# Side-chain replacements in a nanobody against a Trm112 family protein

The target is a Trm112 family protein from a Verrucomicrobiota bacterium: MEETLLELLCAPLSHAALRMASSTELRQINSRIQQRLIRNRDGSILDIELDGSLLCESEKTCYPIRDGLPVLVPGEAFDWPLTS

The starting binder is a nanobody of 119 residues: QVQLVESGGGLVQAGGSLRLSCAASGITLSYSVDGWYRQAPGKERELVAGILPGSDDTYYADSVKGRFTISRDNAKNTVYLQMNSLKPEDTAVYYCAALRFYRGATYYWGQGTQVTVSS

Predicted starting complex, target first:
């Protein structure tokens, strides 16, 4: 049962739950973006830092937040954490 | 500064209708998750309806499905709750809420508008 506005957000294909990336996680994501290490599902290499991100634990993915807008589009997802 | 201002509440007979409005300033509602909560005396506040940014997909609590409709007018930066077939158990203070995303997530709340449904 949905109890909060945040809980209404879900991954666009799996419908799995999302949470906000922490400030530490966002810094790590943005560091990897600066290094051109993040490729989204559309195949594009991210090169602009994000304002925030929504993490899907079950998918092991993130969805970007750009200019305050959550981008819940399948092709915009990227793997996170990165596997080493 | 973000401000959410509800209007449209009042006293209505059971079976009647009301339309609540929530006009926003300092925030763009098409970029936030917006919704209506309600709190009846002695009860916990509950989410009644929500509308998502981008897709405009909607959510309704089971208790109001088929009777309430949430919508957003992006040009007026306003979210609405159309309440039909009202019941005495819908009596509550209704709050507009918006969840904005900018370097985290922040909730903004209106002051509330009273809805009273008499039998």
């Amino acid at each position: 049962m949905e109890e909060t506005l945040l809980e209404l957000l879900c991954a666009p294909l799996s419908h799995a739950a999302l949470r906000m990336a922490s400030s530490t996680e966002l810094r790590q994501i943005n560091s990897r973006i600066q290094q051109r290490l993040i490729r989204n599902r559309d195949g594009s290499i991210l090169d602009i830092e994000l304002d925030g991100s929504l993490l899907c634990e079950s998918e092991k993915t993130c969805y970007p937040i750009r200019d305050g807008l959550p981008v819940l589009v399948p092709g915009e997802a990227f793997d996170w954490p990165l596997t080493s | 500064q973000v401000q959410l201002v509800e209007s449209g509440g009042g006293l209505v007979q059971a079976g009647g209708s009301l339309r609540l409005s929530c006009a926003a300033s300092g925030i763009t509602l098409s970029y936030s998750v917006d919704g209506w909560y309600r709190q009846a005396p002695g009860k916990e506040r509950e989410l009644v309806a929500g509308i998502l940014p981008g897709s405009d997909d909607t959510y309704y609590a089971d208790s109001v499905k088929g009777r309430f409709t949430i919508s957003r007018d992006n040009a007026k930066n306003t979210v609405y709750l159309q309440m039909n077939s009202l019941k005495p158990e819908d009596t509550a203070v209704y709050y507009c809420a918006a969840l904005r995303f900018y370097r985290g997530a922040t909730y903004y709340w209106g002051q509330g508008t009273q809805v009273t449904v008499s039998s």

Numbering runs sequentially along each chain and follows no antibody scheme. The target site combines a helix carrying Leu5, Leu6 and Leu8 with neighbouring Leu9, Met20, Ile65, Leu69 and Pro70. Acidic residues, including Glu2, Glu3, Asp51 and Asp67, lie around this hydrophobic surface. The nanobody meets it with all three binding loops (CDRs) and with framework residues Tyr37 and Leu47.

All structures and binding outcomes here are computed, and none is measured. Each variant is compared with the template, the best design so far. Replacements are always in the binder.

## Tyr31 to Lys and Tyr107 to Glu

Tyr31, in CDR1, rests on target Leu69. Tyr107, in CDR3, lies against target Leu5 and hydrogen-bonds to the backbone of Leu6. The prediction classes this variant as affinity-enhancing, and it becomes the template.

Lys31 forms a salt bridge with target Asp67 and a hydrogen bond to its backbone. Glu107 keeps the Leu5 contact but loses its predecessor's hydrogen bond. The new charge pair is the likeliest source of the gain, although neither replacement is tested alone.

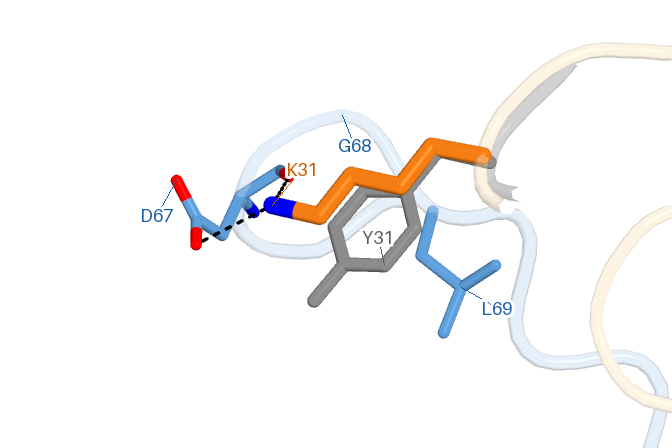
Tyr31 to Lys beside target Asp67, Gly68 and Leu69, with the old side chain gray, the new one orange and the target blue. Dashes in these pictures mark polar contacts in a single prediction; only those that persist from model to model count as bonds in the text.

## Ser30 to Arg, Asp56 to Val and Phe101 to Leu

Ser30 grazes target Leu69, and Asp56 in CDR2 makes no lasting contact. Phe101 in CDR3 covers target Leu9, Met20, Ile65 and Pro70. According to the model, these replacements likely enhance binding, and all are carried forward.

Arg30 and Val56 add no firm contact, and Leu101 keeps only Met20 and Pro70. However, binder Tyr102 now lies against target Asp51, and binder Arg103 forms a backbone-to-backbone hydrogen bond with it. The smaller leucine may let CDR3 settle into this position.

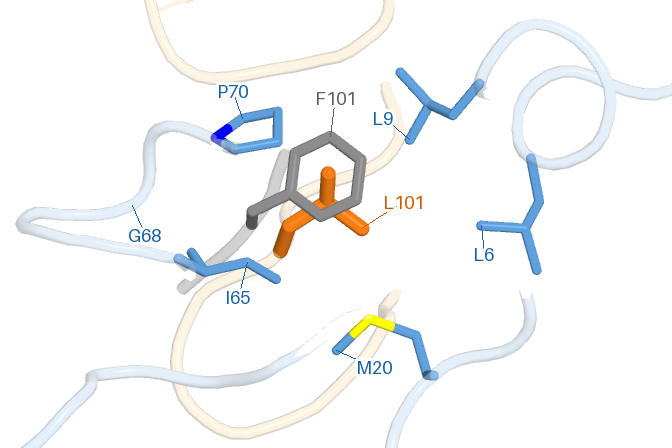
Phe101 to Leu among target Leu9, Met20, Ile65 and Pro70.

## Leu101 to Gly and Arg103 to Thr

Leu101 sits on target Met20 and Pro70, while Arg103 both rests on and bonds to target Asp51. In predicted binding, the advantage goes to the template by a wide margin.

Gly101 only brushes Met20, and Thr103 only brushes target Leu6. Binder Tyr102 also leaves Asp51. Losing both a hydrophobic side chain and the hold on Asp51 probably explains the drop.

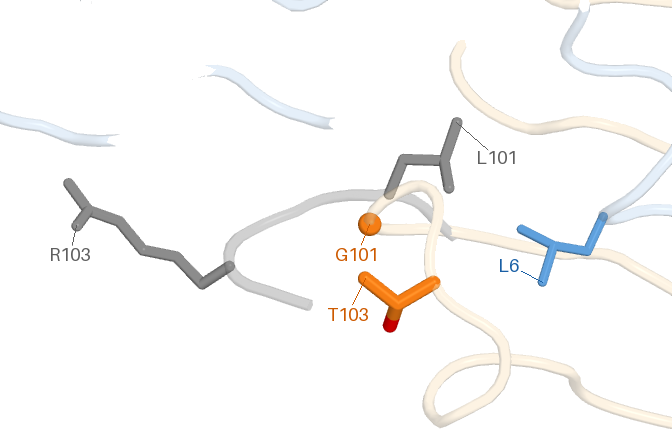
Arg103 to Thr and Leu101 to Gly near target Leu6, with the old binder laid onto the new pose.

## Arg30 to Asp, Tyr102 to Pro and Arg103 to Ile

Arg30 grazes target Leu69, and Tyr102 and Arg103 both engage target Asp51. Carrying these replacements, the binder is predicted to bind far worse than the template.

Pro102 scarcely reaches Asp51, and Ile103 turns to target Ser23 and Leu26, giving up the backbone bond. Proline restricts the backbone and may reshape the loop. Asp30 also brings negative charge toward an acidic target.

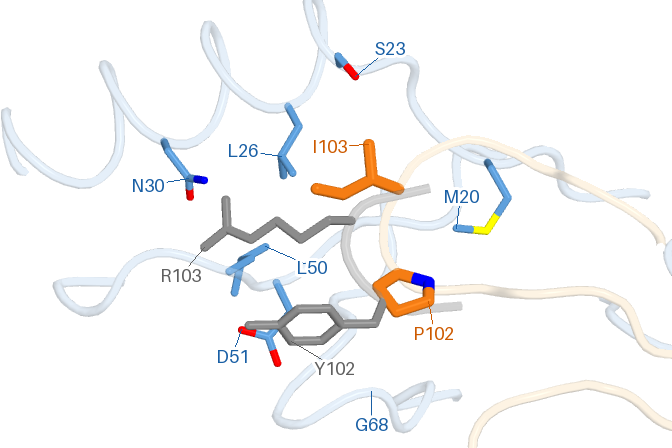
Arg103 to Ile and Tyr102 to Pro near target Met20, Ser23, Leu26 and Asp51.

## Gly35 to Leu, Arg103 to Phe and Glu107 to Arg

Gly35 and Glu107 lie at the fringe of target Leu5, and Arg103 bonds to target Asp51. When these replacements enter the binder, computed affinity falls steeply.

The model cannot place this variant reliably, so contacts offer no explanation. Leucine may be too large for a glycine site, and phenylalanine may disturb the loop beside Asp51.

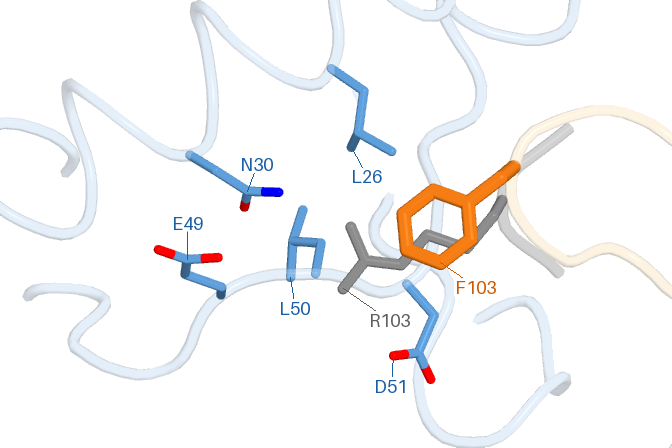
Arg103 to Phe near target Leu26, Leu50 and Asp51.

## Lys31 to Tyr, Leu101 to Phe and Glu107 to Tyr

These replacements restore the starting residues. Lys31 pairs with target Asp67, Leu101 sits on target Met20 and Pro70, and Glu107 grazes target Leu5. The predicted classification is strongly affinity-reducing.

Phe101 covers more of the hydrophobic surface, and Tyr107 hydrogen-bonds to the backbone of target Glu3, Leu5 and Leu6. Yet the Asp67 salt bridge and the Asp51 backbone bond both disappear. Broader contact apparently does not compensate for them.

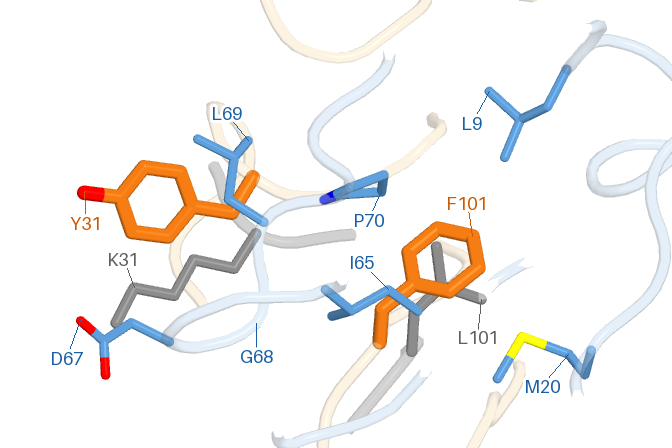
Leu101 to Phe and Lys31 to Tyr around target Met20, Asp67, Leu69 and Pro70.

## Ala98 to Trp and Tyr102 to Arg

Ala98, at the base of CDR3, has only glancing contact with target Leu5, and Tyr102 rests on target Asp51. The model indicates that the pair likely diminishes binding greatly.

Arg102 lies against Asp51 without forming a salt bridge, and Trp98 gains no firm contact. Binder Leu47 loses target Leu5, and binder Arg103 no longer packs against Asp51. The bulky tryptophan may disturb its surroundings, but its effect cannot be separated from the loss of tyrosine.

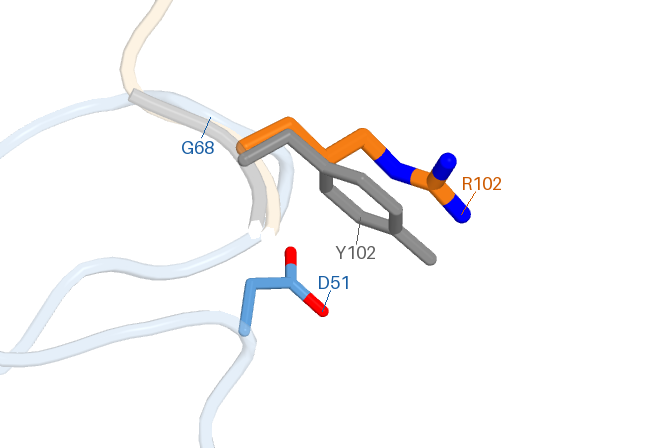
Tyr102 to Arg beside target Asp51 and Gly68.

## Pro53 to Asp and Gly54 to Tyr

In CDR2, Pro53 lies against target Pro70, and Gly54 grazes target Leu69. The computed comparison favors the template.

Tyr54 reaches target Pro70 and Leu72, but Asp53 makes no stable contact, and binder Val33 loses target Leu9. A carboxylate is probably a poor substitute for proline beside this nonpolar surface.

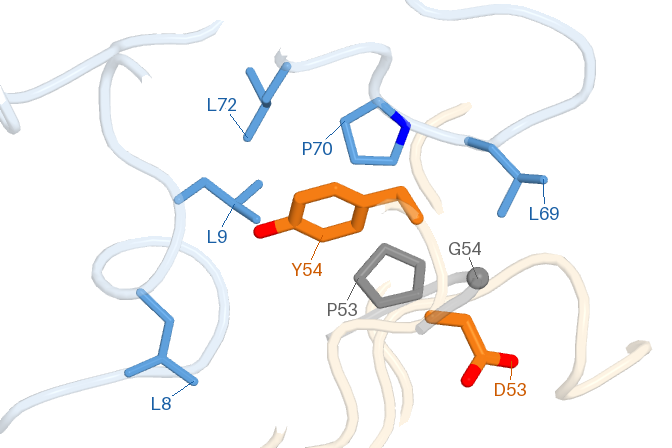
Gly54 to Tyr and Pro53 to Asp near target Leu69, Pro70 and Leu72.

## Arg30 to Tyr, Lys31 to Asn and Pro53 to Ile

Arg30 grazes target Leu69, Lys31 pairs with target Asp67, and Pro53 rests on target Pro70. With these replacements, the binder is expected to bind much less well than the template.

Ile53 preserves the Pro70 contact, and Tyr30 finds no steady partner. Asn31 touches Leu69 but, being neutral, cannot form the salt bridge. Binder Arg103 also releases target Asp51. These polar losses are the probable cause.

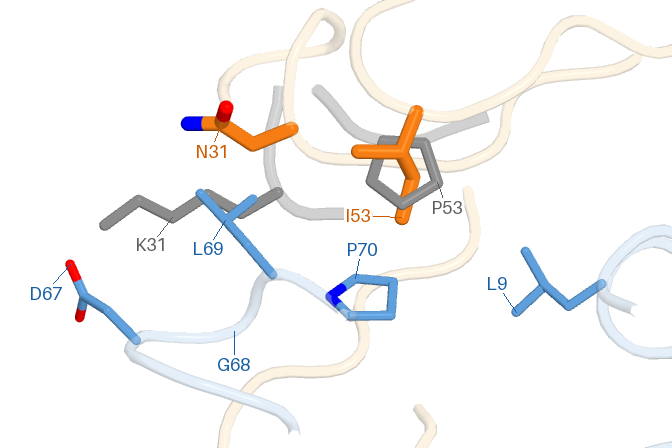
Lys31 to Asn and Pro53 to Ile near target Asp67, Leu69 and Pro70.

## Val33 to Thr and Glu107 to Tyr

Val33 in CDR1 spans target Leu5 and Leu9, while Glu107 skims Leu5. Once both are replaced, predicted affinity falls.

Tyr107 recovers its hydrogen bond to the backbone of target Leu6, but Thr33 loses Leu9. Threonine resembles valine in shape, and its hydroxyl may suit this leucine-rich patch less well.

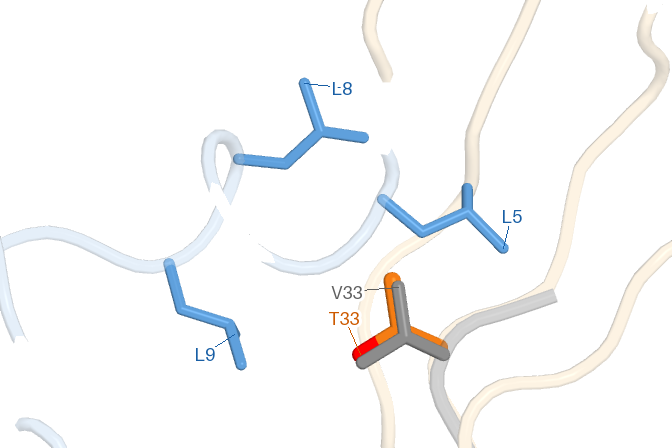
Val33 to Thr against target Leu5, Leu8 and Leu9.

## Asp34 to Glu and Glu107 to Asp

Both original residues make only marginal contact with target Leu5. The model classes the variant as affinity-reducing.

Glu34 remains peripheral, Asp107 shifts toward target Met1 and Glu2, and binder Leu47 loses target Glu3 and Leu5. Although charge is conserved, the changes in length may unsettle packing on the helix.

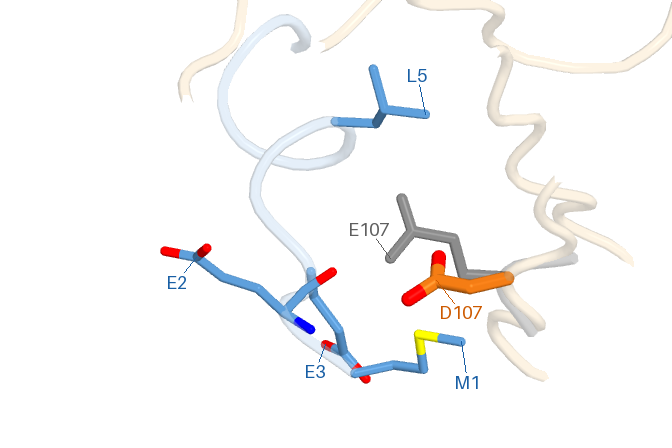
Glu107 to Asp near target Met1, Glu2, Glu3 and Leu5.

## Val33 to Pro and Asp34 to Ile

Val33 contacts target Leu5 and Leu9, and Asp34 barely reaches Leu5. By the model's account, the pair likely weakens binding.

Pro33 keeps Leu9 but loses Leu5, and Ile34 adds no firm contact. Together with the threonine variant, this suggests that position 33 does best when it spans both leucines.

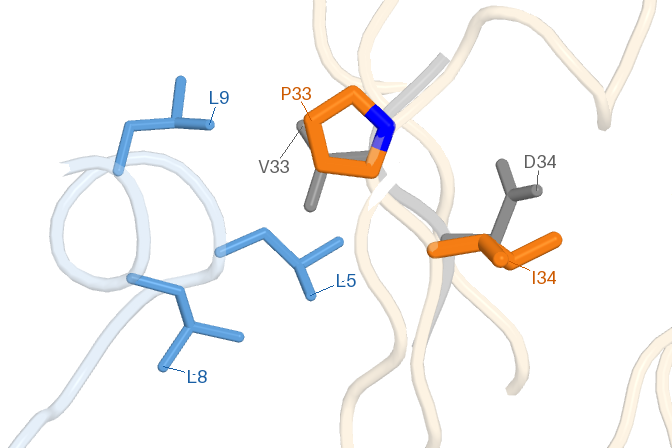
Val33 to Pro and Asp34 to Ile beside target Leu5, Leu8 and Leu9.

## Leu52 to Phe and Leu101 to Asn

Leu52 in CDR2 lies against target Leu8, and Leu101 against target Met20 and Pro70. The template holds a large advantage in predicted binding.

No dependable arrangement of the complex emerges, so the cause is uncertain. Phenylalanine may crowd the helix, while asparagine puts a polar amide where hydrophobic packing was.

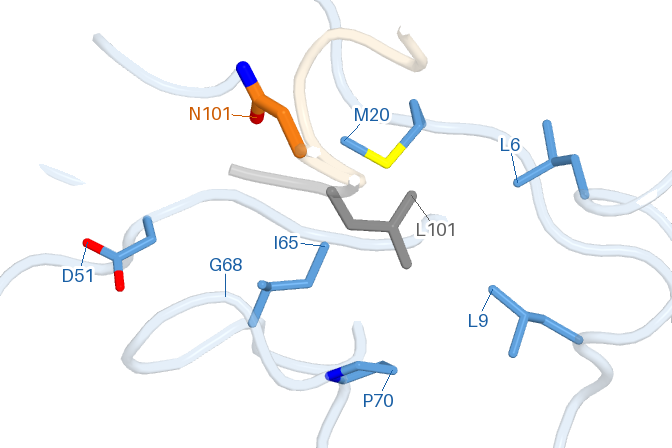
Leu101 to Asn near target Met20, Ile65 and Pro70, with the variant laid onto the earlier design's pose.

## Lys31 to Met, Gly104 to Glu and Ala105 to Tyr

Lys31 pairs with target Asp67. In CDR3, Gly104 skims target Met20 and Asp51, and Ala105 rests on Met20. So altered, the binder is modelled as binding far worse than the template.

Met31 touches target Asp67 and Leu69, offering lysine's reach without its charge. Tyr105 keeps Met20, and Glu104 has no lasting contact. The missing salt bridge fits the other losses at position 31, though a new negative charge near Asp51 may contribute.

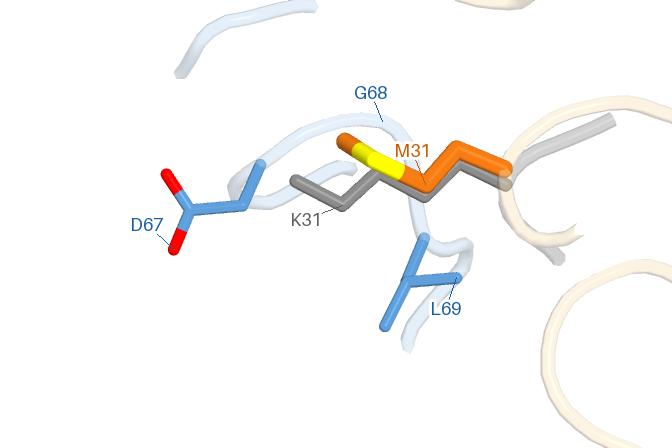
Lys31 to Met beside target Asp67, Gly68 and Leu69.

## Arg30 to Tyr and Gly104 to Arg

Arg30 grazes target Leu69, and Gly104 lies at the edge of target Met20 and Asp51. With these replacements in place, computed affinity rises, and the variant becomes the template.

Tyr30 now rests on Leu69, binder Lys31 regains its hydrogen bond to the backbone of target Asp67, and binder Val33 adds target Leu8. Arg104 only brushes Met20, though its charge may suit the acidic target. Tyr30 made no steady contact in the variant with Asn31 and Ile53, so any benefit probably depends on its neighbours.

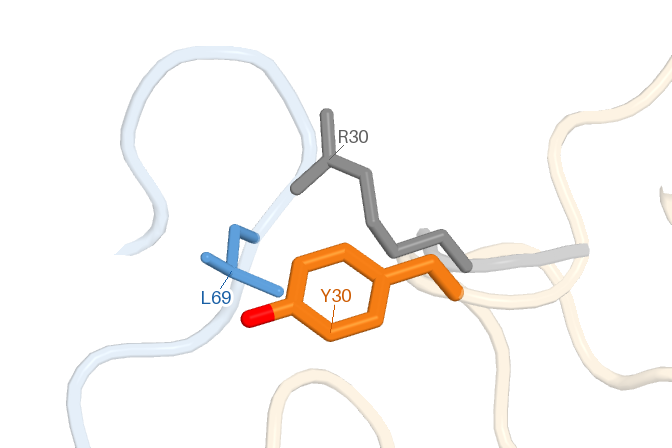
Arg30 to Tyr beside target Leu69.

## Gly50 to Asp, Leu52 to Asp and Arg104 to Lys

Gly50 grazes target Leu8, Leu52 lies against it, and Arg104 brushes target Met20. This variant is predicted to be strongly affinity-reducing.

The model finds no trustworthy placement for it. Burying carboxylates against Leu8 is a more plausible cause than the conservative change to lysine, but the effects are not separated.

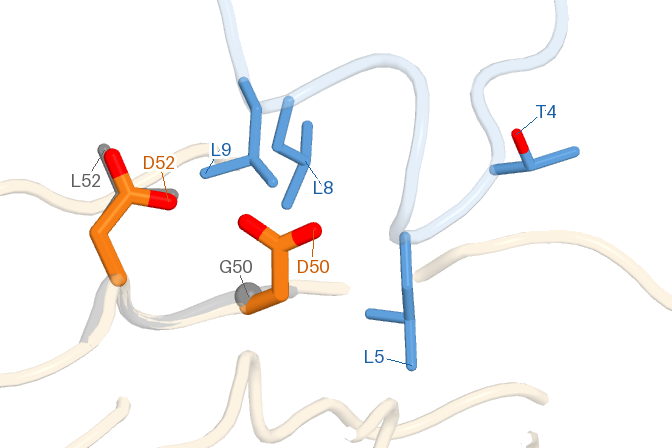
Leu52 to Asp and Gly50 to Asp near target Leu5, Leu8 and Leu9, with the variant laid onto the earlier design's pose.

## The resulting design

The best design overall carries Tyr30, Lys31, Val56, Leu101, Arg104 and Glu107. Its interface is modelled with confidence, and it is predicted to bind far better than the starting nanobody.

Its sequence is: QVQLVESGGGLVQAGGSLRLSCAASGITLYKSVDGWYRQAPGKERELVAGILPGSVDTYYADSVKGRFTISRDNAKNTVYLQMNSLKPEDTAVYYCAALRLYRRATEYWGQGTQVTVSS

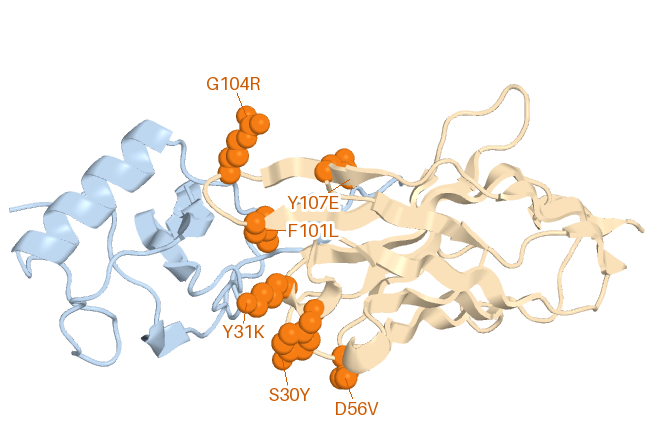
The whole final complex, with the target pale blue, the binder pale orange and side chains that differ from the start as orange spheres.

## What this target wants from a binder

The predictions favor a hydrophobic centre held by polar contacts at its edges. Binder Val33, Tyr37, Leu47, Leu52, Tyr59 and Leu99 cover the target surface from Leu5 to Leu9, with Tyr37 also bonding to the Leu5 backbone. Of these, only positions 33 and 52 were varied, and both appear to prefer their aliphatic residues. Binder Pro53 and Leu101 meet target Pro70, Ala105 meets Met20, and Tyr30 meets Leu69. At position 101, designs with leucine fare better than those with phenylalanine, glycine or asparagine.

At the edges, the predictions favor a long, positive side chain at binder position 31, where lysine pairs with target Asp67. They also favor keeping binder Tyr102 and Arg103, which set CDR3 against target Asp51. Glutamate at 107 accompanies the best designs, although its contacts do not explain why.

The predictions disfavor neutral residues at 31, aspartate at 50, 52 or 53, bulk at 35 or 98, and changes that pull CDR3 off Asp51. Because every variant combines replacements, each of these preferences remains an inference.